The target is a bacterial 3-dehydroquinate dehydratase, an enzyme of the shikimate pathway. The site is an exposed strand with its flanking helices and loops, where available backbone groups lie among charged side chains.

Target sequence: MAKRILMVNGPNLNLLGTREPGIYGARRLDWIVAQVREQARVLGYELDAFQSNGEGDLVTRIGSSAGRYAGIVLNPAAYTHTSIALRDAIKAVGVPCVEVHLSNIHAREPFRQQSMTAGACIGIVGGFGWRSYVLALEGLVGWIESDAKPAKAPAGRRKPGRKAAPRVRKERT

Starting minibinder, 78 residues: DNEEALERVLELLDVDREYVSSVKVDVVPDPDGGYIAFMEINVEKNGKPPLQANAIVKYDKDGKILSVKVSSPPIRYR

In silico complex, binder last:
């Protein structure tokens, strides 16, 4: 339906390229967004980008995405490790989401090695610097465009007497 | 309306309108009533890298602005 991807970036990611380049790389966030937007365009998608330091802002942005975006690329930043609210928002909207990190969080301090949000996502990409975003987009679009779900039944309001699974049914709109 | 909201956003960001290269607005219903607008504002100035800022605007059911919030410190593109 909509060929739009939402890129969401959490706290302090607006400071990329100005602080701690050894940890987070030397590229500014706006440059990274431009790379992701160009690759999205090549894949046939428009990209909207949103960054906020506020957990509630991120929850609201993700929570408003259903029916408007085909997928989400999310770097939750520090909220990765703490935010049940963000996790719940991702689960509730049902929009495919790939979690992305610039660094490999498993090579960092123990308190950074767990993700509260990854379990709600279809995948996770990290450790490749800014290229992690491009890779996450590629994986997300590949997942969205896959026909690998032919056995999934429609929502559970099947009528008695219909031809039943295991056959793949055409969706009616 | 979104033009009034944009003027408030640019004031908060300390950005002259002439440097705005594009504005994308995504308006959704607010679960608490009214509407929420998510703004992506792109700015360009010759000889400088492009920059992007974001804003959240809440409207009541009649379309009056309830609040305007920028998601980052001012970028000061005068």
């Amino acid at each position: 339906m909509a060929k739009r991807i939402l890129m969401v970036n959490g706290p302090n990611l607006n400071l990329l390229g100005t602080r701690e380049p050894g940890i987070y790389g030397a590229r500014r966030l706006d440059w990274i967004v431009a790379q992701v937007r160009e690759q999205a365009r090549v894949l046939g998608y428009e990209l909207d980008a949103f960054q906020s330091n506020g957990e509630g802002d991120l929850v609201t942005r993700i929570g408003s995405s259903a029916g408007r975006y085909a997928g989400i690329v999310l770097n939750p930043a520090a909220y990765t490790h703490t935010s049940i609210a963000l996790r719940d928002a991702i689960k509730a909207v049902g929009v495919p989401c790939v979690e992305v990190h610039l660094s490999n969080i498993h090579a960092r301090e123990p308190f950074r090695q767990q993700s509260m949000t990854a379990g709600a996502c279809i995948g996770i990409v990290g450790g490749f610097g800014w290229r992690s975003y491009v890779l996450a987009l590629e994986g997300l679009v590949g997942w969205i465009e896959s026909d690998a779900k032919p056995a999934k039944a429609p929502a559970g309001r099947r009528k008695p007497g219909r031809k039943a699974a295991p056959r793949v049914r055409k969706e009616r709109t | 309306d979104n033009e009034e909201a944009l003027e408030r956003v640019l004031e908060l960001l300390d950005v002259d309108r002439e440097y705005v290269s594009s504005v994308k607005v995504d308006v959704v219903p607010d679960p608490d009533g009214g509407y929420i607008a998510f703004m992506e504002i792109n700015v360009e100035k010759n000889g400088k890298p492009p920059l992007q800022a974001n804003a959240i605007v809440k409207y009541d059911k009649d379309g009056k602005i309830l609040s305007v919030k920028v998601s980052s410190p001012p970028i000061r593109y005068r």

All structures here are computed, and each change in binding reflects how a structure prediction model rates that variant's interface, not a measurement.

The binder meets the site with its sheet. Its Glu40, Asn54 and Ser71 hydrogen-bond to the target backbone at Ala49 and Gln51, while its Phe38 and Ile56 supply nonpolar contact. Salt bridges link binder Asp26 to target Arg61 and Arg68, binder Glu40 to target Arg37, and binder Lys69 to target Asp57. Each round mutates the running best, initially this design, and is judged against it.

## Round 1: Leu51 and Lys69

Together, p.Leu51Ile and p.Lys69Glu are predicted to impair binding severely, and both are dropped. Binder Leu51 only grazes the target, whereas Lys69 pairs with target Asp57. Putting an acid opposite that aspartate plausibly causes repulsion, but the variant cannot be placed reliably and neither mutation is tested alone.

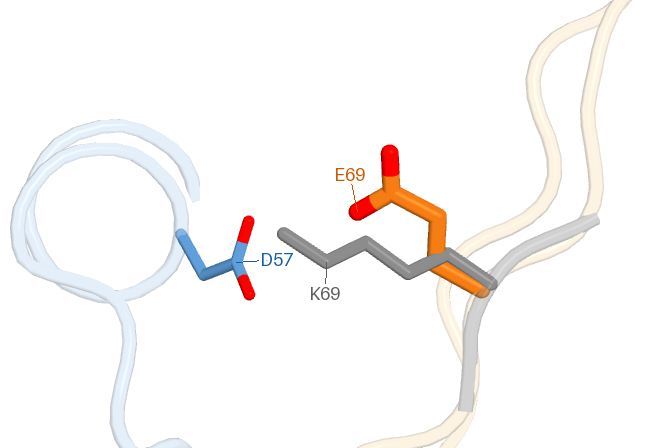
The p.Lys69Glu mutation near target Asp57, overlaid on the earlier pose, with the old side chain gray, the new one orange and the target residue blue. Each close-up shows one of several predicted models, with close polar atoms joined by dashes; some don't hold up in repeat predictions, and the text doesn't count them.

## Round 2: Asn54 and Ser71

With p.Asn54Ser and p.Ser71Asp, predicted binding is essentially unchanged, so the starting design stays. Binder Ser54 still reaches target Phe50 and the Gln51 backbone but loses the bond to Ala49. Binder Asp71 hydrogen-bonds to target Ser52 and the Asn53 backbone, while approaching the like charge of Asp57. Gains and losses may cancel.

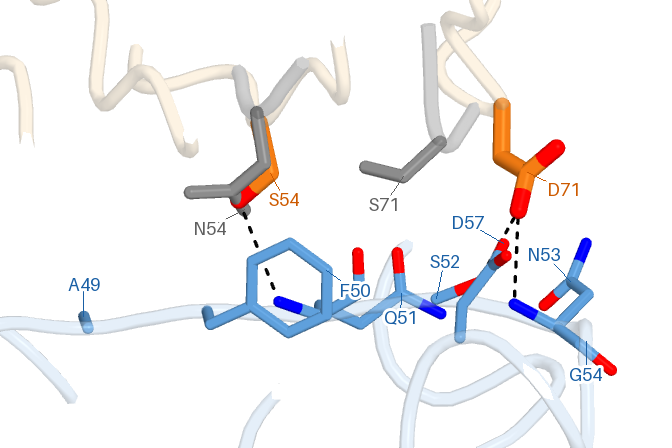
The p.Asn54Ser and p.Ser71Asp mutations beside target Ala49 through Gly54 and Asp57.

## Round 3: Glu40

The p.Glu40Asp variant is predicted to bind more weakly and is set aside. Aspartate keeps the charge but is a methylene shorter, and it loses both the salt bridge to target Arg37 and the hydrogen bond to the Ala49 backbone. Reach appears to matter here.

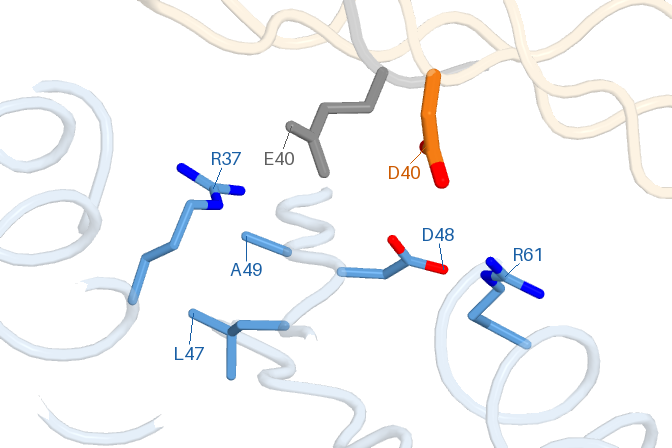
The p.Glu40Asp mutation with target Arg37, Asp48 and Ala49.

## Round 4: Gln52 and Val70

Combining p.Gln52Tyr with p.Val70Pro is predicted to improve binding, and both enter the running best. Where binder Gln52 only skims the surface, the tyrosine rests against target Leu29, Asp30 and Val33. Elsewhere, binder Asp26 gains a salt bridge to target Arg4. The broad ring is an attractive explanation, since position 70 makes no lasting contact either way, but proline could contribute by restraining the backbone.

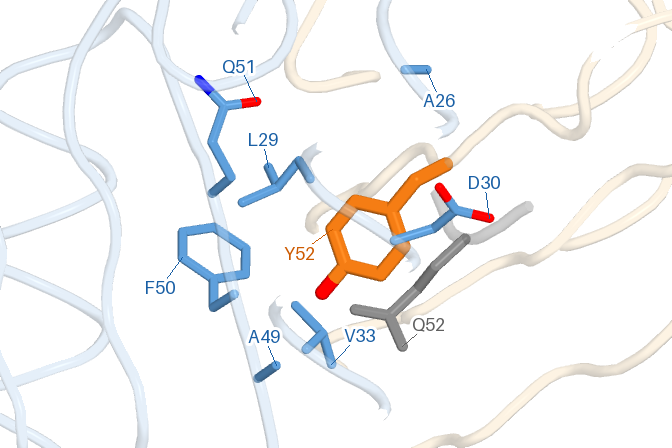
The p.Gln52Tyr mutation near target Leu29, Asp30 and Val33.

## Round 5: Glu40

The p.Glu40Asn mutation is predicted to impair binding and is not kept. The neutral amide hydrogen-bonds to the backbone of target Ala49, but the salt bridge to Arg37 disappears and the binder shifts. Taken with round 3, this suggests that the position needs both glutamate's length and its ion pair.

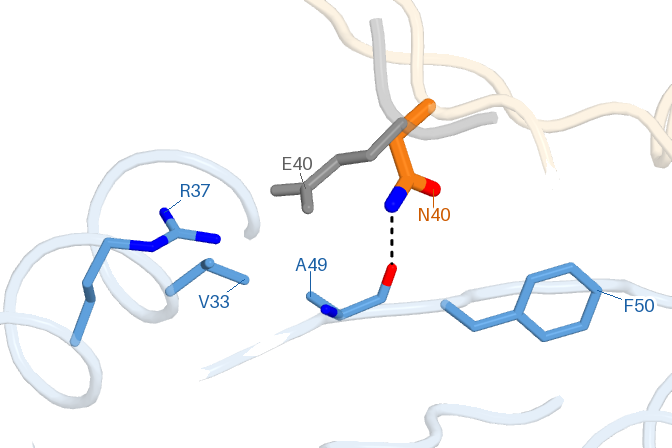
The p.Glu40Asn mutation among target Val33, Arg37, Ala49 and Phe50.

## Round 6: Lys69

With p.Lys69Arg, the binder is predicted to bind much more tightly and becomes the running best. Both side chains form a salt bridge with target Asp57, but arginine's flat guanidinium can offer a carboxylate paired hydrogen bonds, which may suit this spot better. Contacts also adjust elsewhere, with binder Ser71 meeting target Phe50 and binder Lys24 lying against target Arg37.

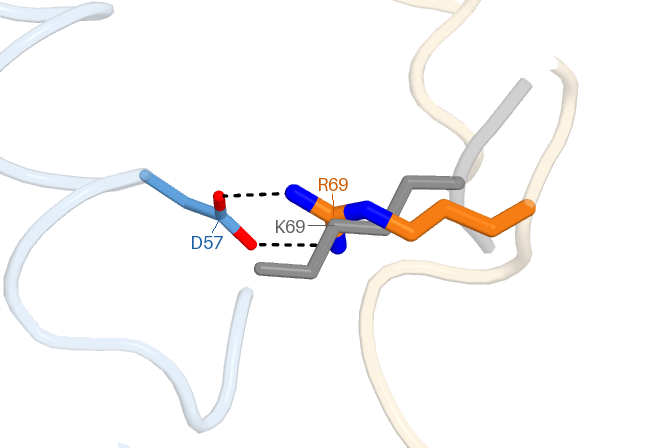
The p.Lys69Arg mutation opposite target Asp57.

## Round 7: Val27

Introducing p.Val27Glu leaves predicted binding about the same, and the running best stands. This binder position hydrogen-bonds to target Arg68 through its own backbone, which either residue can do.

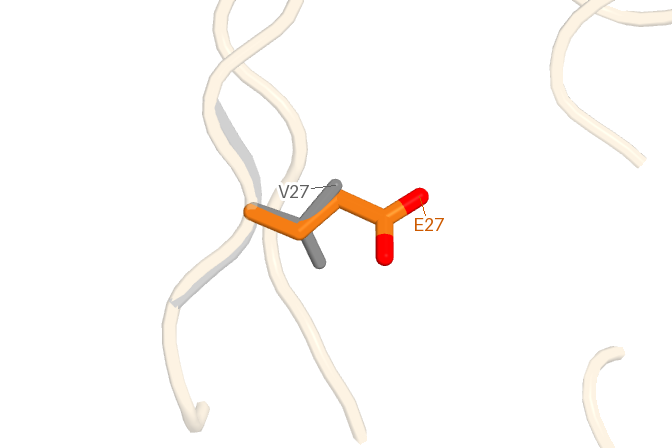
The p.Val27Glu mutation, with no target residue near enough to draw.

## Round 8: Val27 and Arg69

The pair p.Val27Ile and p.Arg69Lys is predicted to impair binding greatly and is discarded. Binder Ile27 loses the backbone bond to target Arg68, while Lys69 still pairs with target Asp57. Undoing round 6 could account for a loss this large, although isoleucine may add to it.

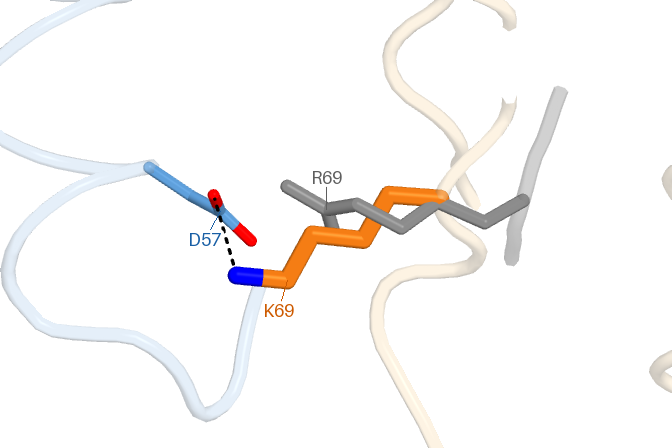
The p.Arg69Lys mutation opposite target Asp57.

## Round 9: Glu7

Little change in binding is predicted for p.Glu7Arg, which is not retained. The position lies in the binder's first helix, and neither side chain engages the target steadily, probably explaining why a charge reversal is tolerated.

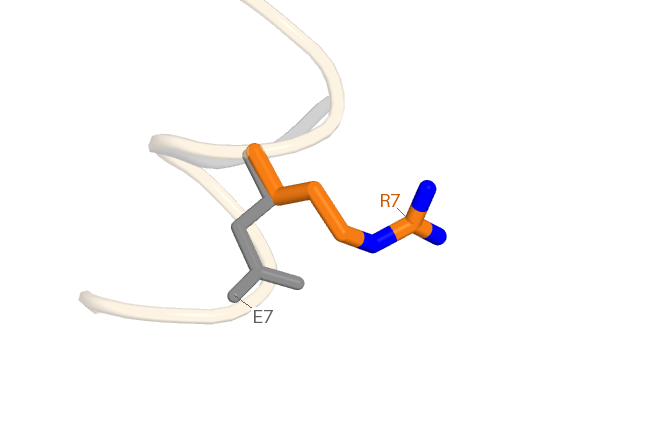
The p.Glu7Arg mutation, with no target residue within drawing range.

## Round 10: Phe38 and Ile75

A variant carrying p.Phe38Leu and p.Ile75Val is predicted to bind far more weakly, so neither is kept. Binder Leu38 still touches target Phe50 and Arg61, though without an aromatic face. In the binder's loop, Val75 loses isoleucine's contact with target Leu15. Both mutations shrink a nonpolar side chain, and either could be responsible.

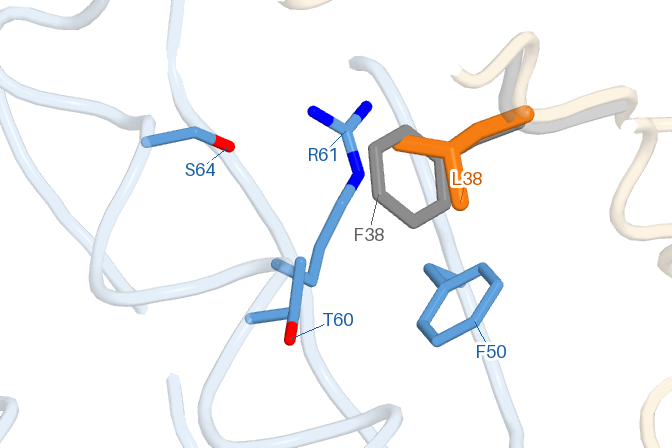
The p.Phe38Leu mutation with target Phe50, Thr60, Arg61 and Ser64.

## Round 11: Ser71 and Tyr77

Making p.Ser71Asp alongside p.Tyr77Phe is predicted to impair binding sharply, and the running best is unchanged. Binder Ser71 fits closely along target Phe50 through Asn53. Aspartate gives up the Phe50 contact and the bond to the Gln51 backbone, and sits near target Asp57. Binder Phe77 loses the tyrosine's contacts with target Thr18 and Arg28. This round cannot separate the two effects.

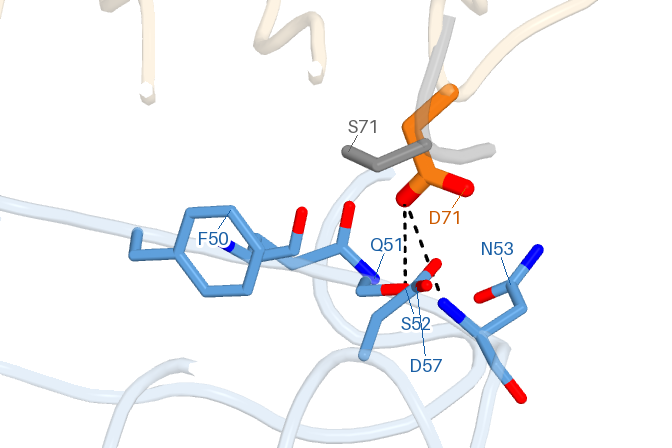
The p.Ser71Asp mutation beside target Phe50 through Asn53 and Asp57.

## Round 12: Ser71

On its own, p.Ser71Asp is predicted to impair binding severely and is rejected. Aspartate holds on to target Ser52 but loses serine's contacts with Phe50, Gln51 and Asn53. This mutation could therefore explain round 11, leaving the cost of Phe77 unknown. Yet aspartate is tolerated in round 2, alongside binder Ser54 and before Tyr52, Pro70 and Arg69 arrive, so the preference for serine seems to depend on its surroundings.

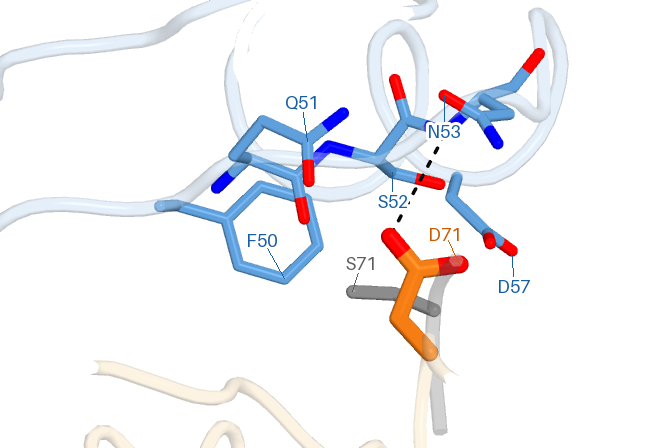
The p.Ser71Asp mutation with target Phe50, Gln51, Ser52, Asn53 and Asp57.

## Round 13: Ser72 and Ile75

With p.Ser72Met and p.Ile75Thr, the design is predicted to bind much more weakly and goes no further. Methionine loses the serine's hydrogen bond to target Gln51 and its contact with Asn53. The smaller, more polar threonine no longer reaches target Leu15. As in round 10, losing that leucine accompanies a large drop, but again a second mutation clouds the cause.

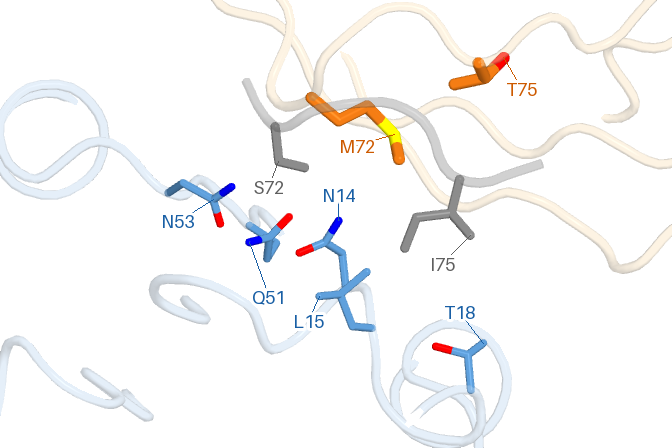
The p.Ser72Met and p.Ile75Thr mutations near target Asn14, Leu15, Thr18, Gln51 and Asn53.

## Round 14: Asn42

Predicted binding holds roughly level with p.Asn42Leu, so asparagine stays. Leucine leans on target Asp30, which asparagine only brushes, but a nonpolar group against an acidic residue probably offers little.

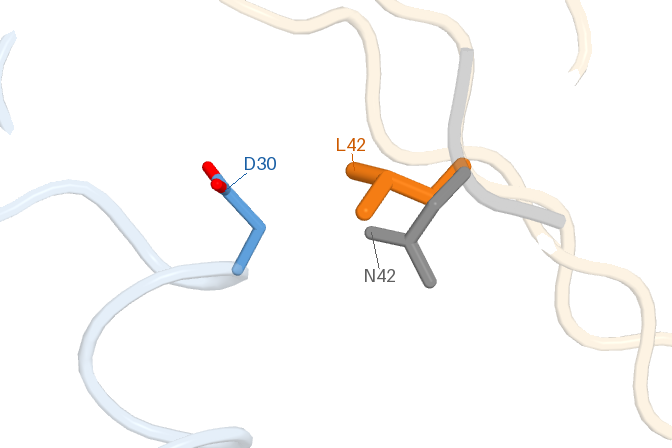
The p.Asn42Leu mutation next to target Asp30.

## Round 15: Lys24

The p.Lys24Val variant is predicted to bind more weakly and is dropped. Binder Lys24 lies along target Arg37, despite their like charges, and forms a salt bridge with target Asp48. Valine does neither, suggesting that those contacts are worth more than relief from the repulsion.

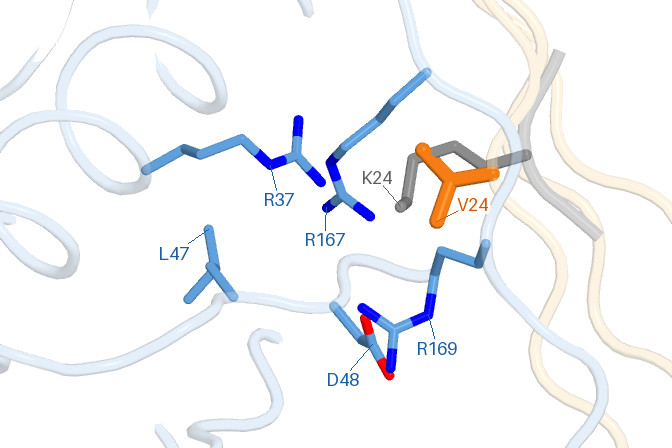
The p.Lys24Val mutation with target Arg37, Leu47, Asp48 and Arg169.

## Round 16: Val27 and Pro50

Together, p.Val27Glu and p.Pro50Leu are predicted to improve binding, and both join the running best. Binder Glu27 keeps the backbone bond to target Arg68. Binder Leu50 makes no persistent contact, but its neighbour Pro49 takes over from Pro50 against target Arg28, and binder Tyr77 gains a hydrogen bond to target Asp30. Since p.Val27Glu alone is neutral in round 7, the gain likely comes from replacing the proline or from the combination, perhaps through a local backbone adjustment.

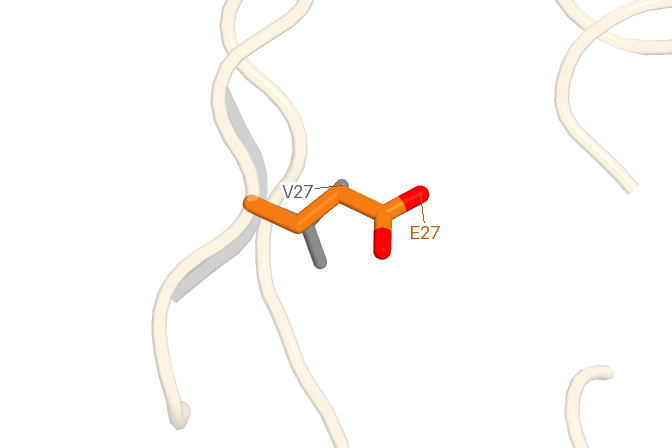
The p.Val27Glu mutation, with no target residue close enough to show.

## Round 17: Tyr52 and Ile75

Pairing p.Tyr52Lys with p.Ile75His is predicted to impair binding greatly, and neither is adopted. Binder Lys52 loses the ring's contact with target Leu29 and brings positive charge near Arg37. Binder His75 still meets target Leu15 and Thr18, but is more polar than isoleucine. Repulsion and a poorer nonpolar match may both contribute.

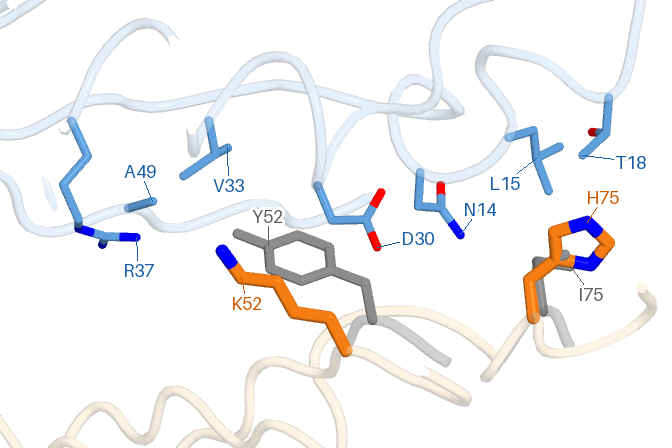
The p.Tyr52Lys and p.Ile75His mutations with target Leu15, Thr18, Asp30, Val33 and Arg37.

## Round 18: Glu27 and Val28

The mutations p.Glu27Tyr and p.Val28Trp make no appreciable difference to predicted binding and are not carried forward. The backbone bond from binder position 27 to target Arg68 persists. Binder Trp28 adds target Gly63 to valine's contacts with Ser64 and Arg68, but the extra bulk brings no evident benefit.

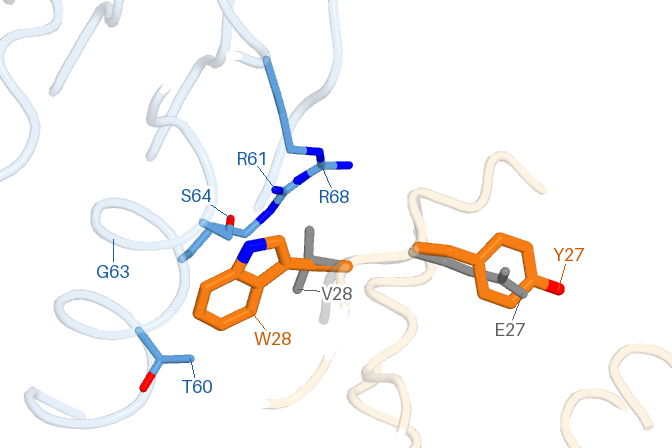
The p.Glu27Tyr and p.Val28Trp mutations near target Gly63, Ser64 and Arg68.

## What this target wants

The best design overall comes from round 16 and carries p.Val27Glu, p.Pro50Leu, p.Gln52Tyr, p.Lys69Arg and p.Val70Pro. It is predicted to bind far more tightly than the start, with a confidently modelled interface.

Final sequence: DNEEALERVLELLDVDREYVSSVKVDEVPDPDGGYIAFMEINVEKNGKPLLYANAIVKYDKDGKILSVRPSSPPIRYR

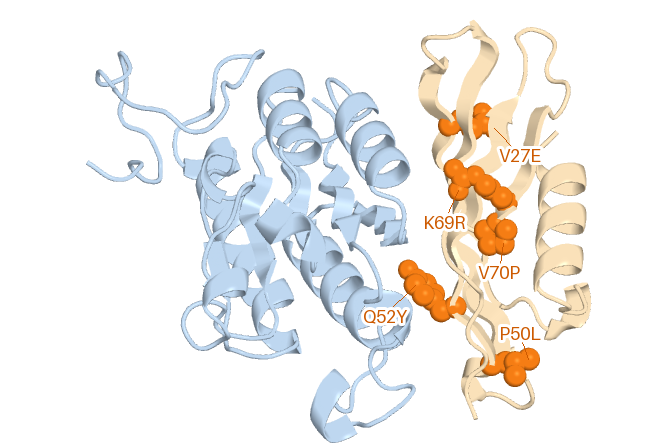
The final complex, with the target pale blue, the binder pale orange and side chains that differ from the start as orange spheres.

The predictions favor charged partners of suitable length and shape. Single mutations support binder Arg69 opposite target Asp57, binder Glu40 opposite target Arg37, and binder Lys24 opposite target Asp48. Binder Asp26 engages target Arg4, Arg61 and Arg68, although it is never varied.

Along the target's exposed strand and the following loop, the predictions favor small, neutral hydrogen-bonding residues, most clearly binder Ser71 and possibly Ser72. Around them, the preferred design has aromatic rings at binder positions 38 and 52 and isoleucine at 75, with Leu50 and Pro70 possibly helping indirectly. The evidence for these five comes only from paired mutations.

The changes to avoid are shortening or neutralizing the salt-bridging side chains, adding acid near target Asp57 or further positive charge near target Arg37, and making the nonpolar contacts smaller or more polar. The substitutions tried at binder positions 7, 28 and 42 are tolerated without gain, so an added contact does not by itself mean tighter predicted binding.